# Side-chain replacements in a minibinder against a bacterial HTH cro/C1-type domain-containing protein

Target: MAVSADEHRIACHLDRLLAARGMTLAHLAALVGVTVANLSVLKNGRAKAVRFSTLTAICDVLECTPGDLLTVLPKDGAGNGTSADPE

Starting binder, 93 residues: NSEARLEALAETIDEIEEAVFDVFSNPALFKKFEPSSAAERRLIELFDDWLKSDADFDEAADREFDRASKSILFSMSRKDLEDFRRRLRRLLQ

The predicted pose of the binder on its target:
């Protein structure tokens, strides 16, 4: 998954974590107290933000850390490789 | 018994919402989907507007979106909901 010159390089692993626990997205939404739509946006990598309270609740239910749920994709080494940067 | 039927309907609606997001988050799939009713068209326009906004995951916007989307989905007949779900799932296979 490439960072297509967009705003962020955050990958969400909700699909994998739900599968590991045999839990549906709708069940997680009910336990956390948020909408399926809200979690669907997060699952599909479309969320621009997530509240820390929501993040805490998700992690409590899934028994994971924020780092298990969200990771930062590496840059392809091109972040500083323009003018004035000898390689 | 009516509690069980309301619960089953709510589950179907939740599944539809998830499927709509899965289709709409994939531009190739979204281009292939054709709404078959005014309700489906309104829903798709609502989802499209919401996905383009910078306000997704904003509490107030999320609650208003949920209210609006649920209102449309609950207005559809059971037959229309099942047909909608089937067509969405076919794209996701």
């Amino acid at each position: 998954m490439a960072v297509s010159a967009d705003e962020h390089r955050i990958a969400c692993h909700l699909d994998r974590l739900l599968a590991a626990r045999g839990m549906t997205l709708a069940h997680l939404a009910a336990l956390v107290g948020v909408t399926v739509a809200n979690l669907s946006v997060l699952k599909n990598g479309r969320a621009k933000a997530v509240r820390f309270s929501t993040l805490t609740a998700i992690c409590d239910v899934l028994e994971c850390t924020p780092g298990d749920l969200l990771t930062v994709l590496p840059k392809d080494g091109a972040g500083n490789g323009t003018s004035a940067d000898p390689e | 018994n009516s509690e069980a039927r309301l619960e089953a309907l709510a589950e179907t609606i939740d599944e539809i919402e998830e499927a709509v997001f899965d289709v709409f988050s994939n531009p190739a799939l979204f281009k292939k989907f054709e709404p078959s009713s005014a309700a489906e068209r309104r829903l798709i326009e609502l989802f499209d507007d919401w996905l383009k906004s910078d306000a997704d995951f904003d509490e107030a916007a999320d609650r208003e979106f949920d209210r609006a989307s649920k209102s449309i989905l609950f207005s559809m007949s059971r037959k229309d909901l099942e047909d909608f779900r089937r067509r969405l799932r076919r794209l996701l296979q």

The site on this helix-turn-helix protein combines a helical surface, including L25, V36, A37, V41, K43 and N44, with a loop running through R46, A47, K48 and A49. The binder lays helix 1 across the helical surface, while helix 3, the following loop and helix 4 cover the target's loop and the region around T35 and N38.

All structures and binding effects here come from prediction, not laboratory measurement. Each round modifies the template, meaning the best design so far, and replacements always refer to binder residues.

## Round 1: D22S

D22, on helix 1, forms a salt bridge with target K43 and a hydrogen bond with target N44. Scoring places D22S below the template in predicted binding. No reliable pose emerges. Serine is short and uncharged, so it probably cannot keep both interactions.

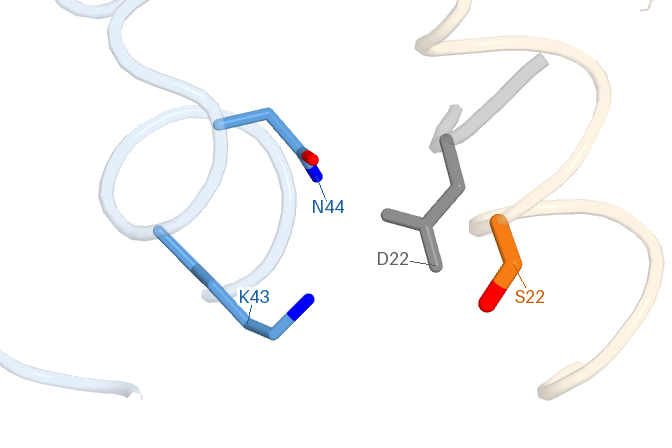
D22S beside target K43 and N44, with the old side chain gray, the new one orange and target residues blue. Throughout, dashed lines are the polar contacts of just the one model drawn; the description keeps to bonds found in a majority of the models.

## Round 2: D14L/E18Y/E59I

On helix 1, D14 rests against target V36, while E18 touches target L25 and pairs with K43. E59, on helix 4, grazes target R51. In the predictions, the combination appears to compromise binding. The complex is too uncertain to read; losing the K43 salt bridge is a plausible cause, but the three effects cannot be separated.

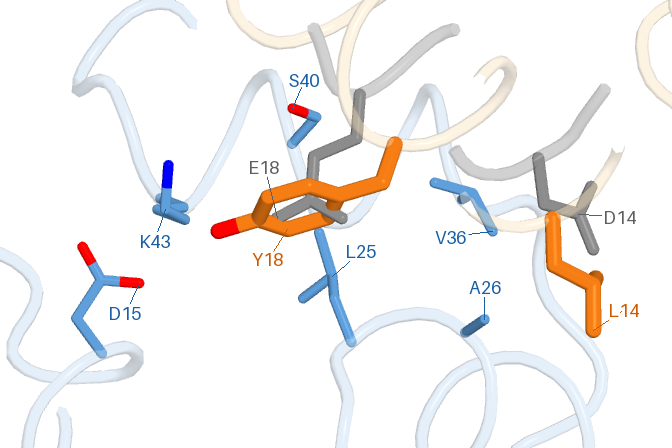
E18Y and D14L near target L25, A26, V36 and K43.

## Round 3: D56N

D56 sits in the loop after helix 3, against target K48. With D56N in place, the binder is predicted to roughly match the template, which stays. The asparagine only brushes target N38, V41 and A47 through A49. Contacts shift elsewhere: binder S25, P27 and F47 gain packing, while D14 and F21 lose some and E18 loses its salt bridge. The charge at 56 seems dispensable.

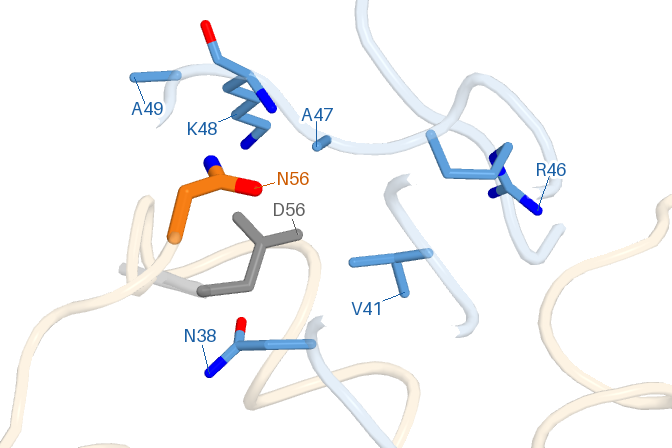
D56N with target N38, V41 and R46 through A49.

## Round 4: D14L/F57Y/E59P

D14 meets target V36, and E59 lies at the edge of target R51. The loop residue F57 contacts target N38, L42, A49, V50 and T54. Modelled against the target, this variant falls below the template. It has no dependable pose, so contacts cannot tell us which replacement is responsible.

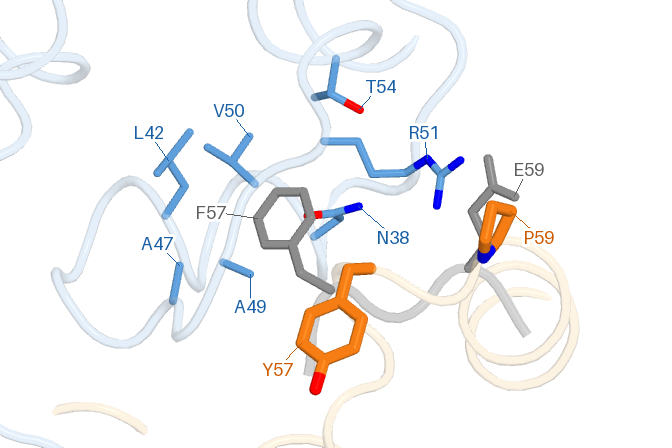
F57Y and E59P near target N38, L42, A49, V50, R51 and T54.

## Round 5: D14E

This lengthens the acidic side chain next to target V36 by one methylene. The calculation suggests that D14E weakens binding. The binder cannot be placed with confidence. A longer reach may push the charge against a nonpolar surface that offers it no partner.

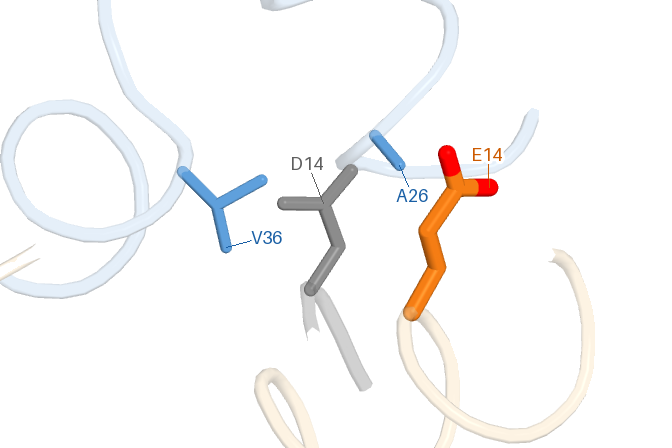
D14E beside target A26 and V36.

## Round 6: E18K

E18 lies against target L25 and makes a salt bridge with K43. Carrying E18K, the binder underperforms the template in the prediction. Its position is unresolved, but the likely problem is that an attractive charge pair becomes two neighboring positive charges.

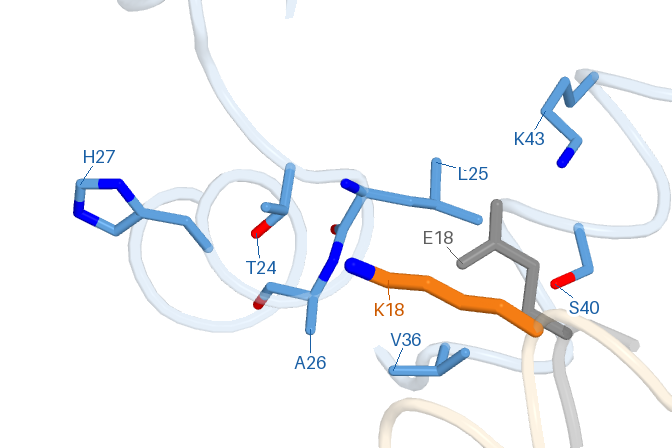
E18K, laid onto the earlier design's pose, near target L25 and K43.

## Round 7: D14L/E17I/D56Y

D14 contacts target V36, E17 on the same helix skims target V36 and A37, and D56 lies against target K48. Predicted binding comes out above the template's, and this variant takes over.

L14 now covers target A26 and V36, and I17 settles against V36 and A37. Y56 packs against target V41, A47 and K48, donates or accepts hydrogen bonds at the backbone of R46 and K48, and bonds to N38 through its own backbone. Nearby, binder W50 and D62 gain contacts, while L51 and F57 lose some.

Nonpolar side chains plausibly suit this patch better than acids, and tyrosine offers both a ring and a polar tip. None can take sole credit, particularly as D14L also appeared in two combinations that fell short.

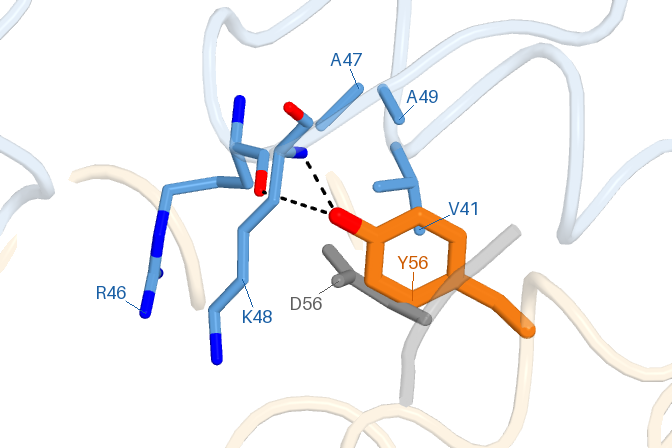
D56Y with target V41 and R46 through A49.

## Round 8: S25H

S25, on helix 1, fits against target N44 and R46. In the model, S25H appears to compromise binding severely. No trustworthy pose remains. An imidazole ring may simply be too large for the space serine occupies.

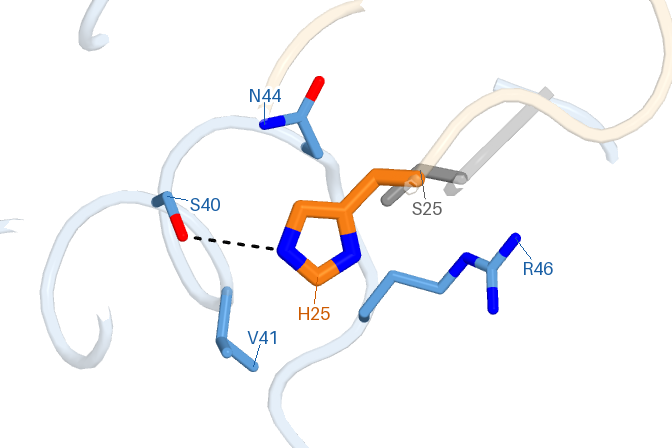
S25H near target S40, V41, N44 and R46.

## Round 9: F57Y

In this template, F57 touches target K48 and hydrogen-bonds to R51 through its own backbone. With F57Y, the binder is expected to perform about as well as the template, which is retained. Y57 rests on target A49 instead, and binder E59 picks up target R51. The added hydroxyl finds no evident partner.

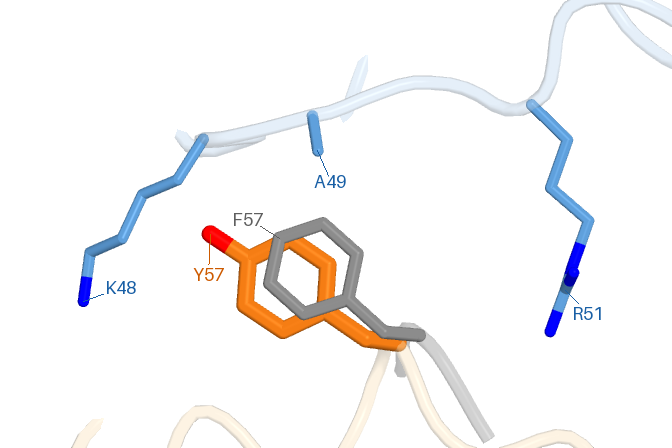
F57Y beside target K48, A49 and R51.

## Round 10: W50Y

W50, on helix 3, covers target A37 and V41. Scoring puts W50Y far above the template in predicted binding, and it is carried forward. Tyrosine touches the same two residues; binder F57 gains target V50 and R51, while F21 loses V41. The smaller ring may let the surfaces seat better, although these modest contact changes do not explain so large a gain.

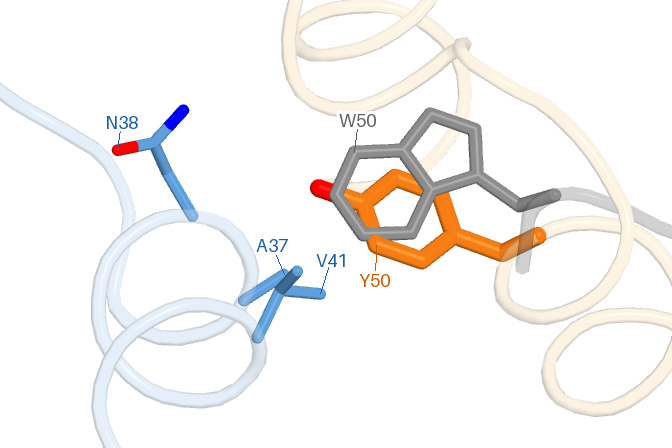
W50Y against target A37, N38 and V41.

## Round 11: L51V

L51, next along helix 3, makes only glancing contact with target V41 and R46. By the prediction, L51V appears to boost binding, so it joins the template. Valine itself has no persistent target contact, but binder F21 regains target V41 and Y50 forms a hydrogen bond to the backbone of target N38. The benefit is probably indirect, with a shorter side chain letting its neighbors settle.

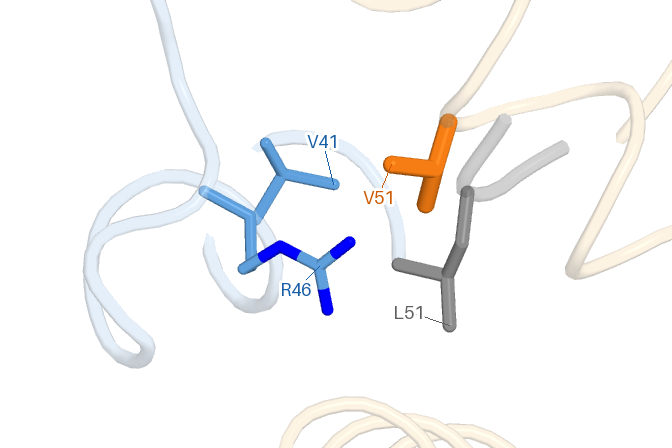
L51V near target V41 and R46.

## Round 12: Y56F

Y56 now packs against target N38, V41 and A47, with hydrogen bonds to N38 and the K48 backbone. With Y56F in place, the binder is predicted to fall far short of the template.

Phenylalanine keeps the packing and gains a backbone hydrogen bond to target R51, but both original bonds disappear. Binder I17 gains target V36, while S25 loses R46. Since only the hydroxyl has been removed, it likely anchors the ring to the target's loop.

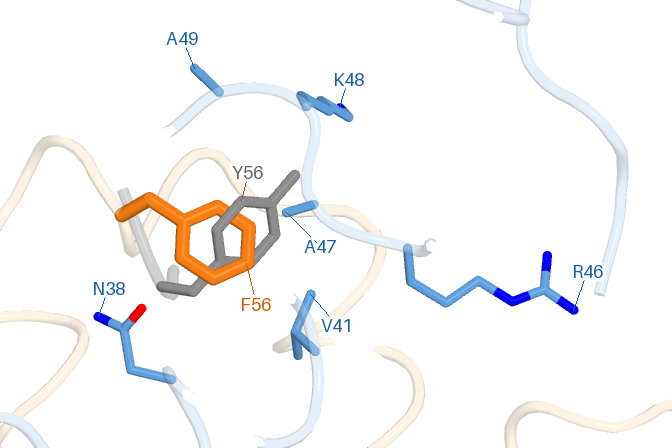
Y56F with target N38, V41, A47 and K48.

## Round 13: F57Y

F57 now lies on target A49, still bonded through its backbone to R51. Evaluated in this setting, F57Y is about level with the template in predicted binding and is not kept. Tyrosine preserves both interactions and adds packing on target R51, while binder V51 reaches target R46. Either ring seems adequate.

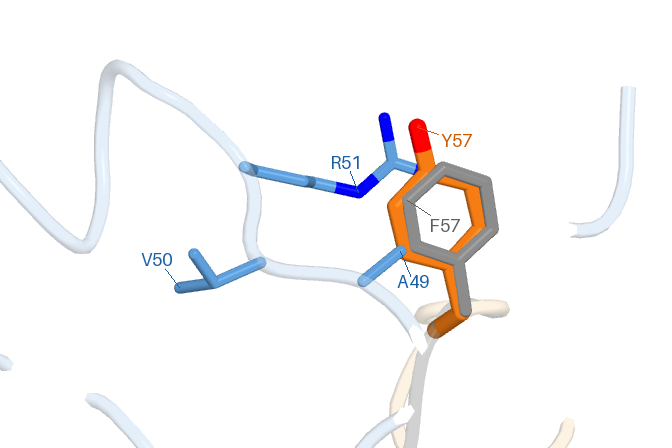
F57Y beside target A49, V50 and R51.

## Round 14: F21R

F21, on helix 1, spans target A37, S40 and V41. The modelling indicates that F21R badly compromises binding. There is no convincing pose to inspect. Arginine would bring a charge onto a largely nonpolar patch, close to the already positive target K43.

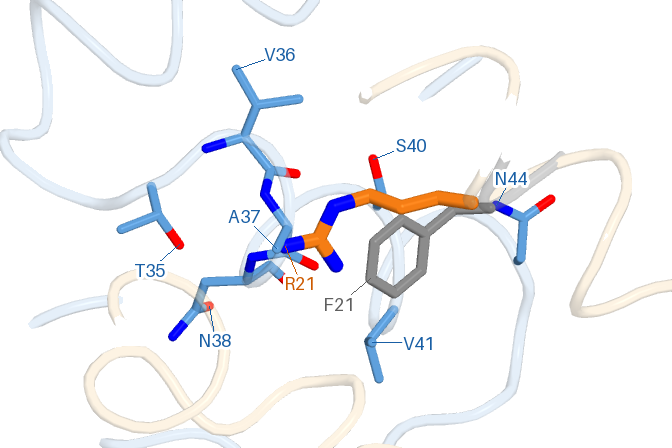
F21R, laid onto the earlier design's pose, near target A37, S40 and V41.

## Round 15: F21V

The same phenylalanine over target A37, S40 and V41 becomes a small branched residue. With F21V, the binder underperforms the template in predicted binding. Valine still reaches all three, and binder I17 gains target A37. The loss is milder than with arginine, suggesting that nonpolar character helps but valine fills the space less well than a ring.

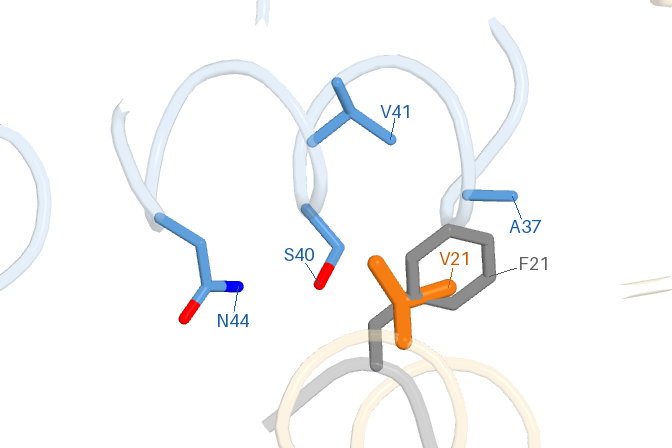
F21V against target A37, S40 and V41.

## Round 16: E59P

E59, on helix 4, has no lasting target contact in this template. The computed result for E59P is about level with the template, which stands. Proline touches target R51, but this peripheral contact apparently adds little.

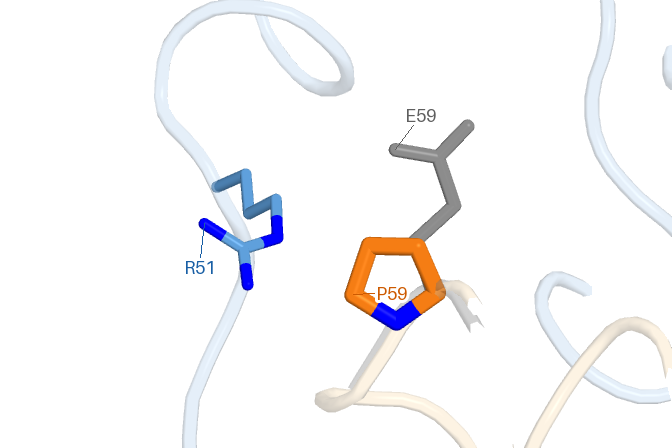
E59P beside target R51.

## Round 17: D54G

D54, in the binder's loop, lies against target K48 and forms a salt bridge with it. Predictions suggest that D54G is roughly neutral, and it is not adopted. Glycine gives up the contact, while binder I17 gains target A37 and V51 gains target R46. Either these compensate, or the salt bridge is worth little, as is common in solvent-exposed positions.

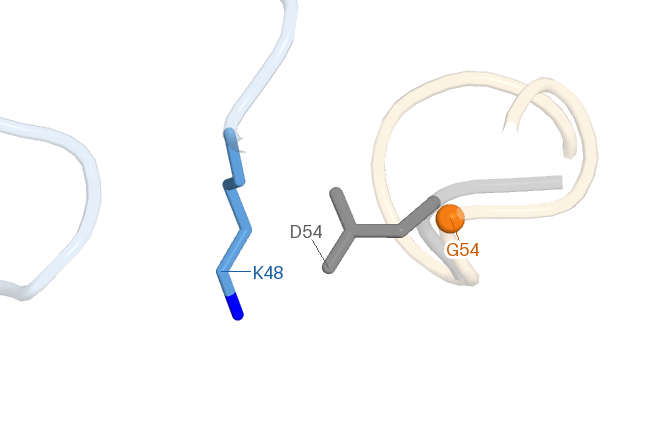
D54G near target K48.

## Round 18: F21V/D54G/F57Y

F21 covers target A37, S40 and V41, D54 pairs with target K48, and F57 meets target A49 and R51. With all three replaced, the binder is expected to underperform the template.

V21 reaches only target S40 and V41, with binder I17 taking up A37. G54 loses the salt bridge, and Y57 adds packing on target R51. F21V is the likeliest cause, since it alone lowered predicted binding when each was tried singly.

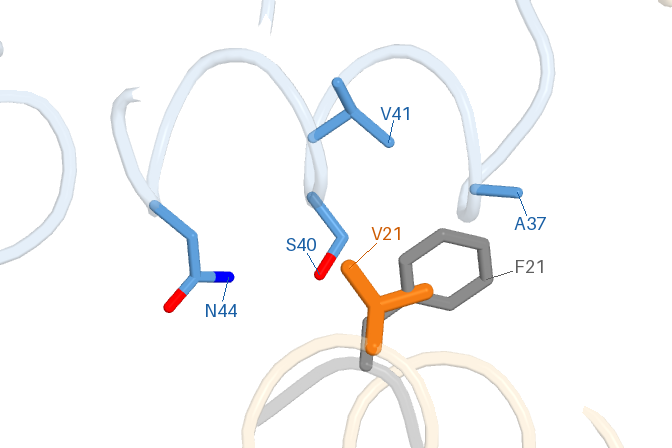
F21V with target A37, S40, V41 and N44.

## Round 19: K79A

K79, on helix 5, makes no sustained contact with the target. Scoring leaves K79A about level with the template in predicted binding, so lysine stays. Alanine makes no steady contact either, as expected away from the interface.

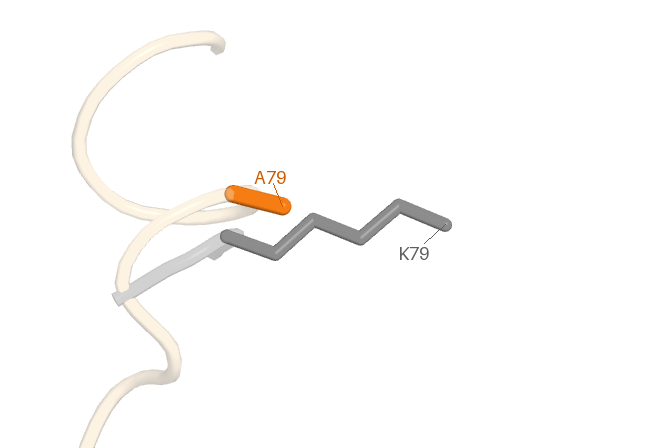
K79A, with no target residue close enough to be drawn.

## The final design

The best design overall is the template from round 11, carrying D14L/E17I/W50Y/L51V/D56Y. Its predicted binding is far better than that of the starting binder, and its interface is modelled with confidence.

Final sequence: NSEARLEALAETILEIIEAVFDVFSNPALFKKFEPSSAAERRLIELFDDYVKSDAYFDEAADREFDRASKSILFSMSRKDLEDFRRRLRRLLQ

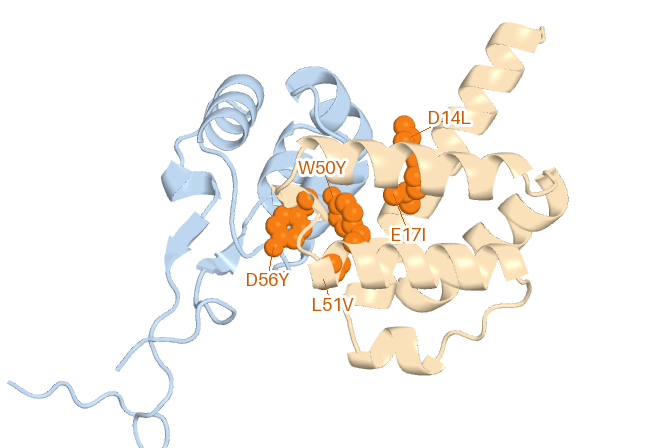
The final complex, with the target pale blue, the binder pale orange and side chains that differ from the start as orange spheres.

## What this target wants from a binder

The predictions favor nonpolar cover over target A37 and V41, supplied by aromatic rings at binder positions 21, 50 and 56. Position 21 prefers phenylalanine to valine and especially to arginine. Position 50 prefers tyrosine to tryptophan, and 56 needs the tyrosine hydroxyl, probably to bond to the target's loop backbone.

Around that core, the models favor acids at binder 18 and 22 facing target K43, a small residue at 25 beside target N44 and R46, and valine over leucine at 51. Leucine at 14 and isoleucine at 17, near target V36, are supported only in combination with Y56. Binder D62, F65 and D66 complete the interface at target T35 and A37 but were never varied.

Binder positions 54, 59 and 79 tolerate the single replacements tried, and 57 accepts either phenylalanine or tyrosine in the later templates. The changes to avoid, by these predictions, are removing or reversing the charges facing target K43, lengthening the acid at 14, adding bulk at 25, shrinking or charging 21, and stripping the hydroxyl from 56.